Q: What surface does this nanobody cover on its target, an addiction module antitoxin from Pseudomonadota?

Target: MKKLESVPYDSADYLNTEEDVMAYLEACLEENDPEFFIYALGVVARSKGMTEISQRTGLGRESLYKSFGEGKHPRFETVYKVINALGLEFRLQPQAKGGIG

Starting binder, numbered sequentially along the chain: QVQLVETGGGLVQPGGSLRLSCTASGYTLKYGFLNWVRQAPGKGLEWLSGILVVLDKSYYVDSVKGRFTISRDNAKNTLYLQMNSLQPDDTAVYFCARENFFGDGGEVYDYWGQGTQVTVSS

The two are predicted to dock like this:
């Protein structure tokens, strides 16, 4: 496998503003795929800085990478802590037109 | 196991067009920050284009803006690179590559295809 020494951009850098983070998470939620949403939280956490998220959640950096890597299934408590550490909160809303009938 | 397979390379005259494909297995494209990278004879690796699939946002190095278009088909788990107005300087092996989110500071990409040769000559 060849190695790249550098890349002109880091894709996580495209999630630098609150507007971009929300657009990304909302788009991921529209996929209606819980595993994908968990992955997306990991991407957002990395873009904000894993050291800062580690401090806010009380979870180690390595634990965060293990919990939100591809194909991982963290406990909901862990997901909840990371959402709060990102400055977000859970809110439940009825689905638009024809959601929960 | 993640596998990426590039196809669609070939010989083309200057000014011509080609469409490259990258089919993924063991990996669902909608999670993806996927990229096209090339290596010209005697040169290092050059990033060309990338896509944040779920937002349908794409990015290009200046030298290919307006000539190359990255796209995907999620149902076929396939990434594309449409290359127009090809010139001899575009001659290279073209790779698709997956961004490495689990590396804390190392390799930027964790999976690569074998590459597909594009040759632009009269």
């Amino acid at each position: 496998m060849k190695k790249l020494e550098s890349v002109p951009y880091d894709s996580a850098d495209y999630l630098n503003t609150e507007e971009d983070v929300m657009a990304y998470l909302e788009a991921c939620l529209e996929e209606n795929d819980p595993e994908f949403f968990i992955y997306a939280l990991g991407v957002v956490a990395r873009s904000k800085g894993m050291t800062e998220i580690s401090q806010r959640t009380g979870l180690g950096r390595e634990s965060l990478y293990k919990s939100f890597g591809e194909g991982k299934h963290p406990r909901f408590e862990t997901v909840y802590k990371v959402i709060n550490a990102l400055g977000l909160e859970f809110r439940l809303q009825p689905q638009a037109k024809g959601g929960i009938g | 196991q993640v596998q990426l397979v590039e196809t669609g390379g070939g010989l083309v005259q200057p000014g011509g067009s080609l469409r490259l494909s990258c089919t993924a297995s063991g990996y669902t494209l909608k999670y993806g920050f996927l990229n096209w990278v090339r290596q010209a004879p005697g040169k290092g690796l050059e990033w060309l284009s990338g896509i944040l699939v779920v937002l349908d946002k794409s990015y290009y190095v200046d030298s290919v803006k307006g000539r190359f278009t990255i796209s995907r088909d999620n149902a076929k788990n396939t990434l594309y690179l449409q290359m127009n107005s090809l010139q001899p300087d575009d001659t290279a092996v073209y790779f698709c590559a997956r961004e490495n989110f689990f590396g804390d500071g190392g390799e930027v990409y964790d999976y690569w295809g074998q590459g597909t040769q594009v040759t632009v000559s009269s």

A: It covers the target's N-terminal stretch and a helical face of aromatic and small nonpolar side chains, with charged residues among them. All structures and binding effects here are computed, not measured.

Q: The start is the current lead. Binder K30 pairs with target E31, F33 touches target V43, and F102 touches target Y39, F68 and G69. What is expected from K30R, F33S and F102K?

A: Weaker predicted binding, with no reliable pose. Removing two contacting rings together may be responsible.

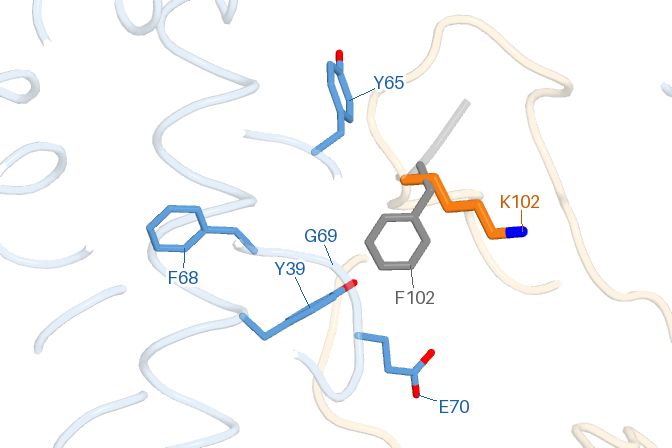
F102K overlaid on the lead's pose near target Y39 and F68, with the old side chain gray, the new orange and target residues blue. These views use one predicted model apiece and draw its polar contacts as dashes; the text follows the consensus of the predictions, so the two can differ.

Q: Next come K30S, D104P and D110Y. K30 pairs with target E31, D104 grazes target Y65, and D110 lacks a steady partner. Should this mutant bind worse?

A: No, it should bind about the same. The pose shifts, P104 meets target E62, and Y110 hydrogen-bonds to target Y9's backbone, perhaps offsetting the lost salt bridge.

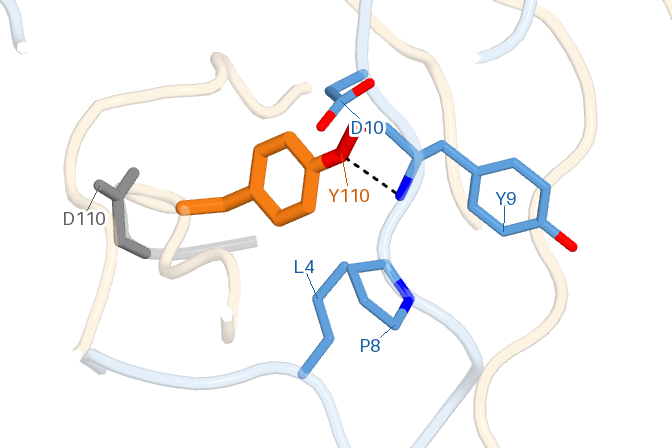
D110Y near target P8, Y9 and D10.

Q: Do R98Y, F101I and E107L improve binding? R98 pairs with target E70, F101 touches target V43 and R46, and E107 has no lasting contact.

A: No, predicted binding worsens. The pose is uncertain, but losing the E70 salt bridge may contribute.

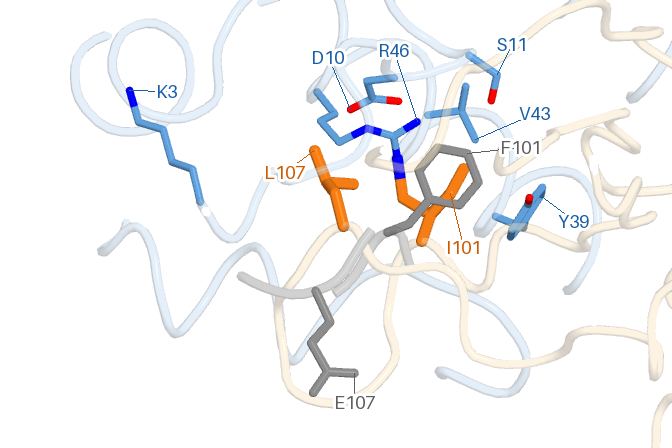
F101I and E107L with target K3, V43 and R46.

Q: What should L34M, Y59W and Y109V do? L34 lacks a steady partner, Y59 touches target Y14, and Y109 touches target L4.

A: Little change is expected. W59 keeps a ring against target Y14, while V109 finds target V7, plausibly an even nonpolar trade.

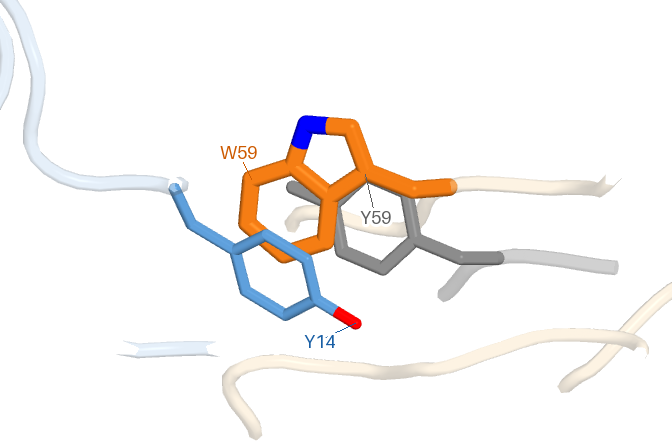
Y59W beside target Y14.

Q: Should K30N, Y31S and F101H weaken binding? The old residues contact target E31, F36, and V43 with R46, respectively.

A: Yes, predicted binding is far worse. No dependable pose emerges; disturbing a salt bridge and two aromatic contacts together may be too much.

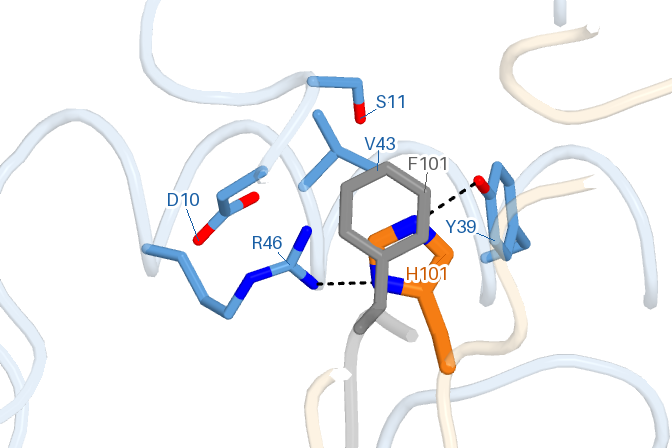
F101H near target V43 and R46.

Q: Do Y31N, L55F and Y111W help? Y31 touches target F36, L55 touches target A23 and Y24, and Y111 has no stable contact.

A: No, computed binding is far worse, with no trustworthy pose. A small polar residue at binder position 31 may again leave target F36 uncovered, though that edit isn't isolated.

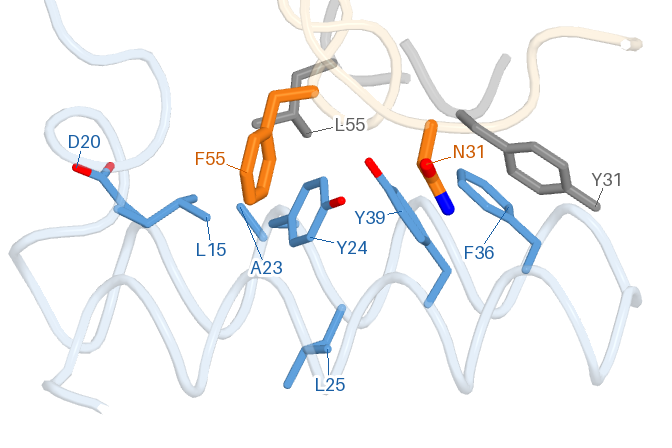
L55F and Y31N overlaid on the lead's pose near target A23, Y24 and F36.

Q: What is expected from Y27N, L52M and L55W? Y27 grazes target E70, both leucines touch target Y24, and L55 also meets target A23.

A: Essentially unchanged predicted binding. N27 and M52 keep the old contacts, and W55 adds target L15 and D20. Losing binder K30's salt bridge may cancel that gain.

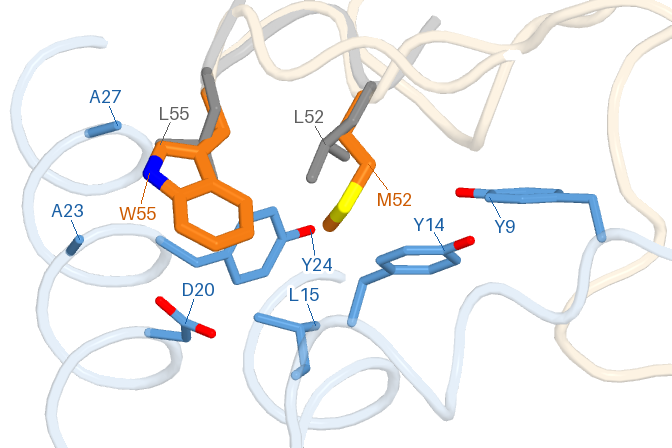
L55W and L52M near target L15, D20, A23 and Y24.

Q: Should a mutant with F33N, V54Q and F101D bind worse? Both phenylalanines touch target V43, F101 also meets target R46, and V54 touches target Y24 and A27.

A: Yes, it should bind worse than the current lead. Its pose is unresolved, but three polar replacements probably remove too much nonpolar packing.

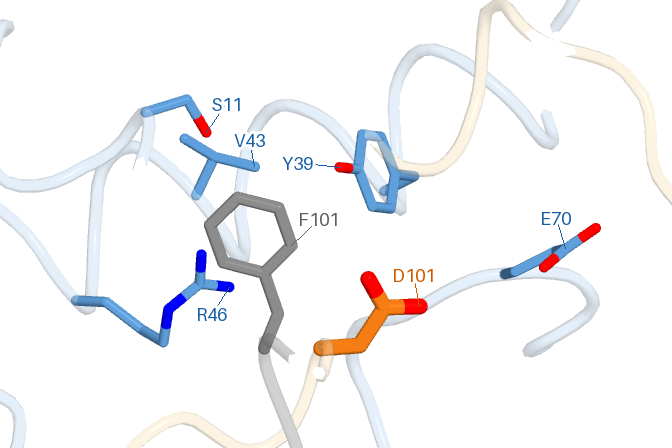
F101D near target V43, R46 and E70.

Q: Do F33D, F101W and F102M improve binding? Together the old rings cover target Y39, V43, R46, F68 and G69.

A: No, the prediction is roughly neutral. D33 hydrogen-bonds to target Y9, M102 touches target Y65, and W101 spans the whole former patch. That reach may compensate for binder R98 losing its salt bridge.

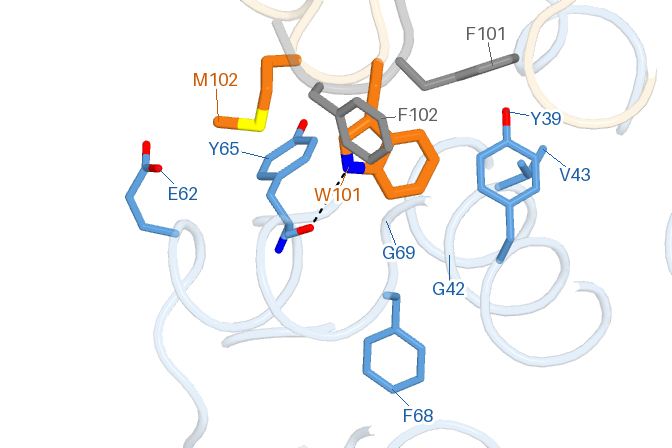
F101W and F102M near target Y39, V43, Y65 and F68.

Q: What should F33E, L55Y and E99Y do? F33 touches target V43, L55 touches target A23 and Y24, and E99 hydrogen-bonds to target S11.

A: Binding is expected to stay similar. Hydrogen bonds from E33 to target Y14 and Y55 to target D20 may replace those lost at S11.

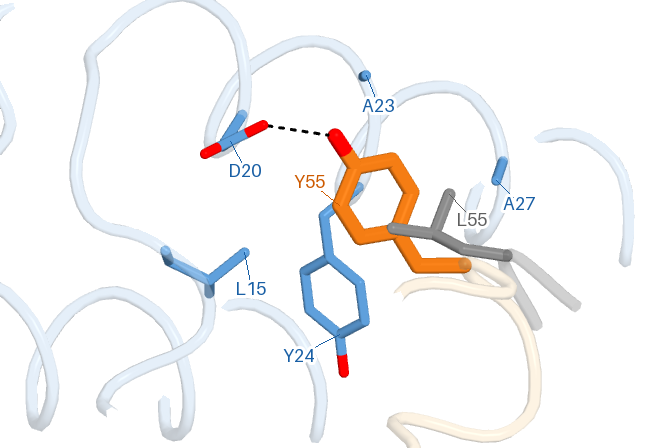
L55Y near target L15, D20 and Y24.

Q: Should V54I alone weaken binding? This CDR2 valine rests on target Y24 and A27.

A: No, it should bind better, and this mutant becomes the current lead. I54 keeps both contacts and adds target C28, E31 and F36. Its extra carbon probably fills this largely nonpolar patch more completely. Binder L34 also gains a backbone hydrogen bond to target Y14.

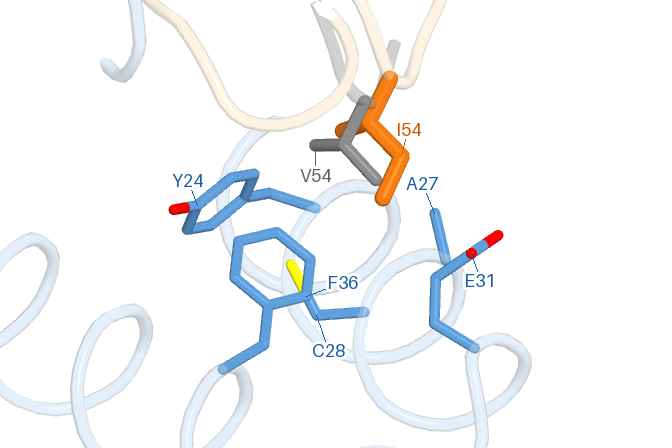
V54I among target Y24, A27, C28, E31 and F36.

Q: Does L34M, at that CDR1 residue bonded to target Y14, improve binding?

A: No, predicted binding worsens. The pose shifts, and binder residues 34 and 35 lose their hydrogen bonds to Y14. Methionine may displace the backbone; in the earlier neutral mutant carrying it, L34 had no such bond to lose.

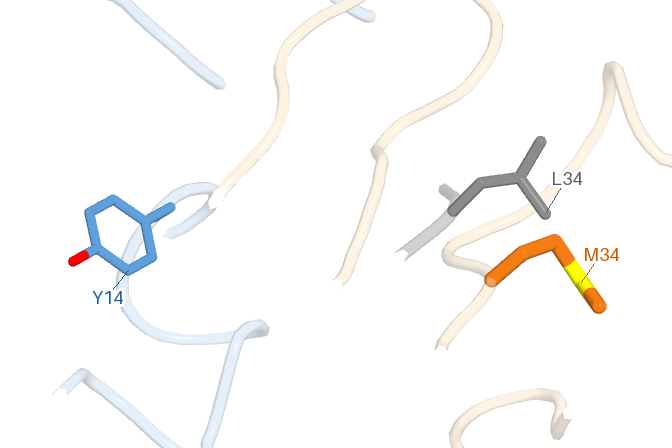
L34M near target Y14.

Q: What is expected from Y31R, G103F and Y109F? Y31 touches target E31 and F36, G103's backbone bonds to target R46, and Y109 touches target L4 and Y9.

A: Stronger predicted binding, so all three carry forward. In a shifted pose, R31 forms salt bridges with target E31 and D33 while still covering F36. F103 grazes target R46, and F109 keeps target L4. Arginine's long stem and positive tip plausibly suit this aromatic and acidic patch, though credit can't be divided.

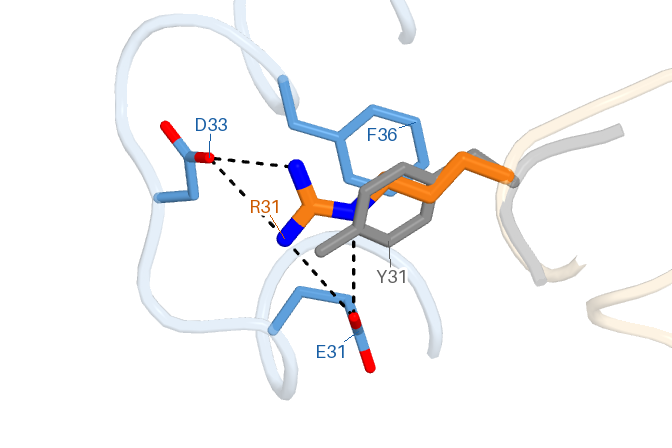
Y31R beside target E31, D33 and F36.

Q: Should Y59L, R98I and F103M weaken binding? Y59 contacts target Y9, D13 and Y14, R98 pairs with target E70, and F103 brushes target R46.

A: Yes, modelled binding is worse. L59 retains only target Y14, I98 has no steady partner, and M103 grazes target Y65. Losing the E70 salt bridge and the hydrogen bond to D13's backbone probably matters.

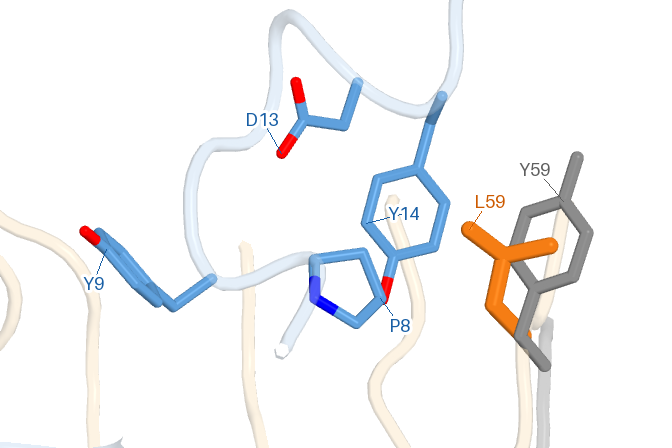
Y59L near target Y9, D13 and Y14.

Q: Do R31N, S58A and D110Y help? R31 engages target E31, D33 and F36, S58 grazes target Y14, and D110 lacks a stable contact.

A: No, predicted binding is far worse. The pose shifts: N31 hydrogen-bonds to target Y24 and touches F36 and Y39, A58 loses contact, and Y110 meets target V7. Neutral asparagine cannot keep the two salt bridges, the likeliest cause.

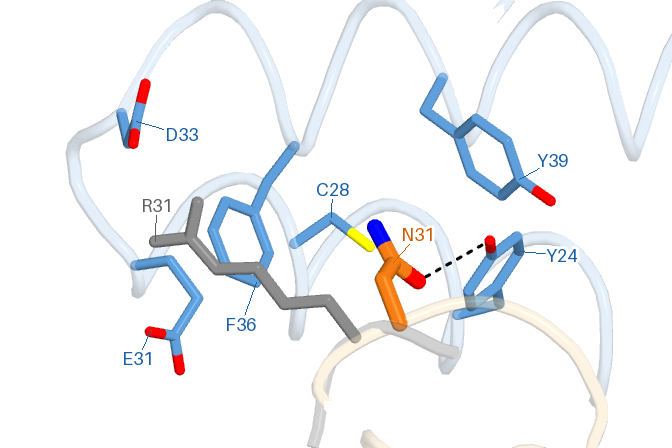
R31N near target Y24, E31, D33 and F36.

Q: What should S58M, Y59M and F101W do? S58 brushes target Y14, Y59 contacts target Y9, D13 and Y14, and F101 touches target S11, V43 and R46.

A: Little effect is expected. M58 still brushes target Y14, M59 covers target D13 and Y14, and W101 keeps target V43 and R46, apparently preserving enough packing.

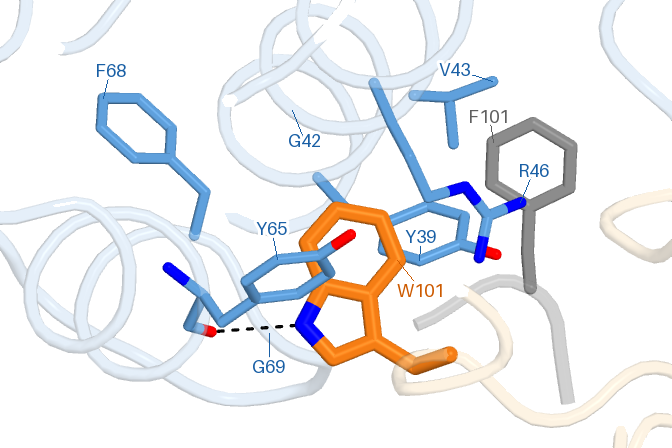
F101W near target Y39, V43 and R46.

Q: Should L52F, F102G and F103G weaken binding? L52 touches target Y14, L15 and Y24, F102 covers target Y39, G42, V43, Y65 and G69, and F103 grazes target R46.

A: Yes, computed binding is far worse. F52 keeps the same partners, but the glycines only skim the target. Removing both side chains probably sacrifices packing and loosens CDR3.

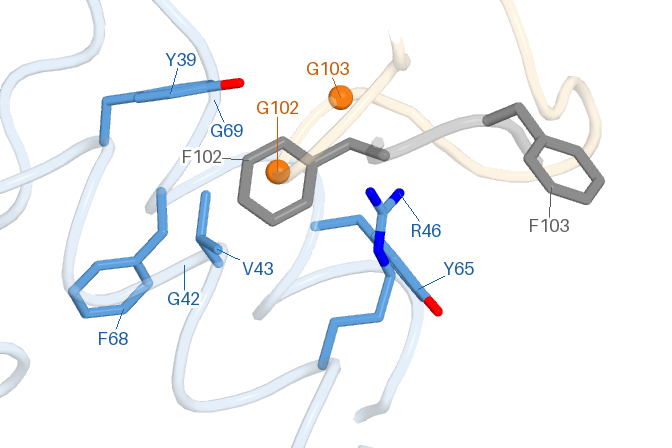
F102G and F103G near target Y39, V43, R46 and Y65.

Q: Do F33L, F101T and F102R improve binding? F33 touches target Y14 and V43, F101 touches target S11, V43 and R46, and F102 covers that patch around target Y39.

A: Yes, predicted binding improves, and this mutant becomes the current lead. The pose shifts: L33 touches target D10 and Y14, while T101 meets target Y39 and hydrogen-bonds to E70. R102 has no steady partner, but binder F103 now lies against target Y39, R46 and G69, perhaps taking over the lost ring's role. No single edit can be credited.

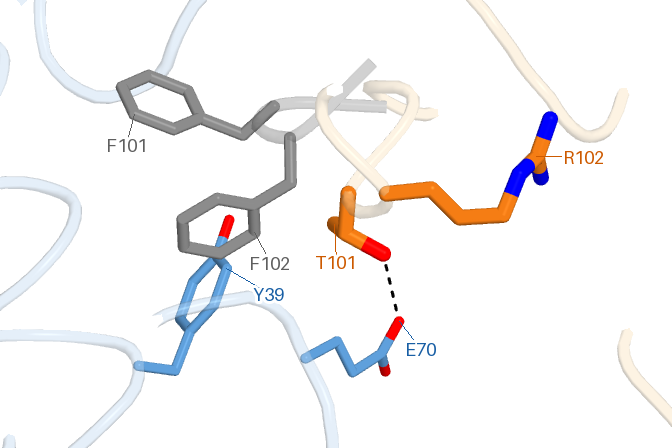
F101T and F102R near target Y39 and E70, with the old binder overlaid on the new pose.

Q: Which design is best overall?

A: The one carrying Y31R, F33L, V54I, F101T, F102R, G103F and Y109F: QVQLVETGGGLVQPGGSLRLSCTASGYTLKRGLLNWVRQAPGKGLEWLSGILVILDKSYYVDSVKGRFTISRDNAKNTLYLQMNSLQPDDTAVYFCARENTRFDGGEVFDYWGQGTQVTVSS

It is predicted to bind far better than the start, with a confidently modelled interface.

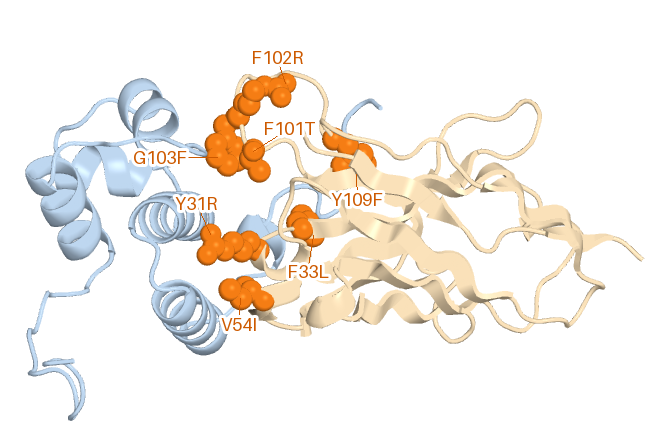
The final complex, with the target pale blue, the binder pale orange and side chains differing from the start as orange spheres.

Q: What does this target want from a binder?

A: The predictions favor isoleucine at binder position 54, against target Y24, A27, C28 and F36, the only gain traced to one edit. They also favor positive residues facing acids: binder K30 and R31 at target E31, R31 also at D33, and binder R98 at target E70.

Nonpolar or aromatic side chains at binder positions 52, 55 and 59 suit the surface around target Y14 and Y24, though enlarging them brings no clear gain. CDR3 appears to need a ring near target Y39, with some freedom over which position supplies it.

The predictions disfavor small polar residues at binder position 31, uncharged replacements for R98, and paired glycines at 102 and 103, all inferred from combined edits. They also disfavor methionine at 34 when that backbone bonds to target Y14.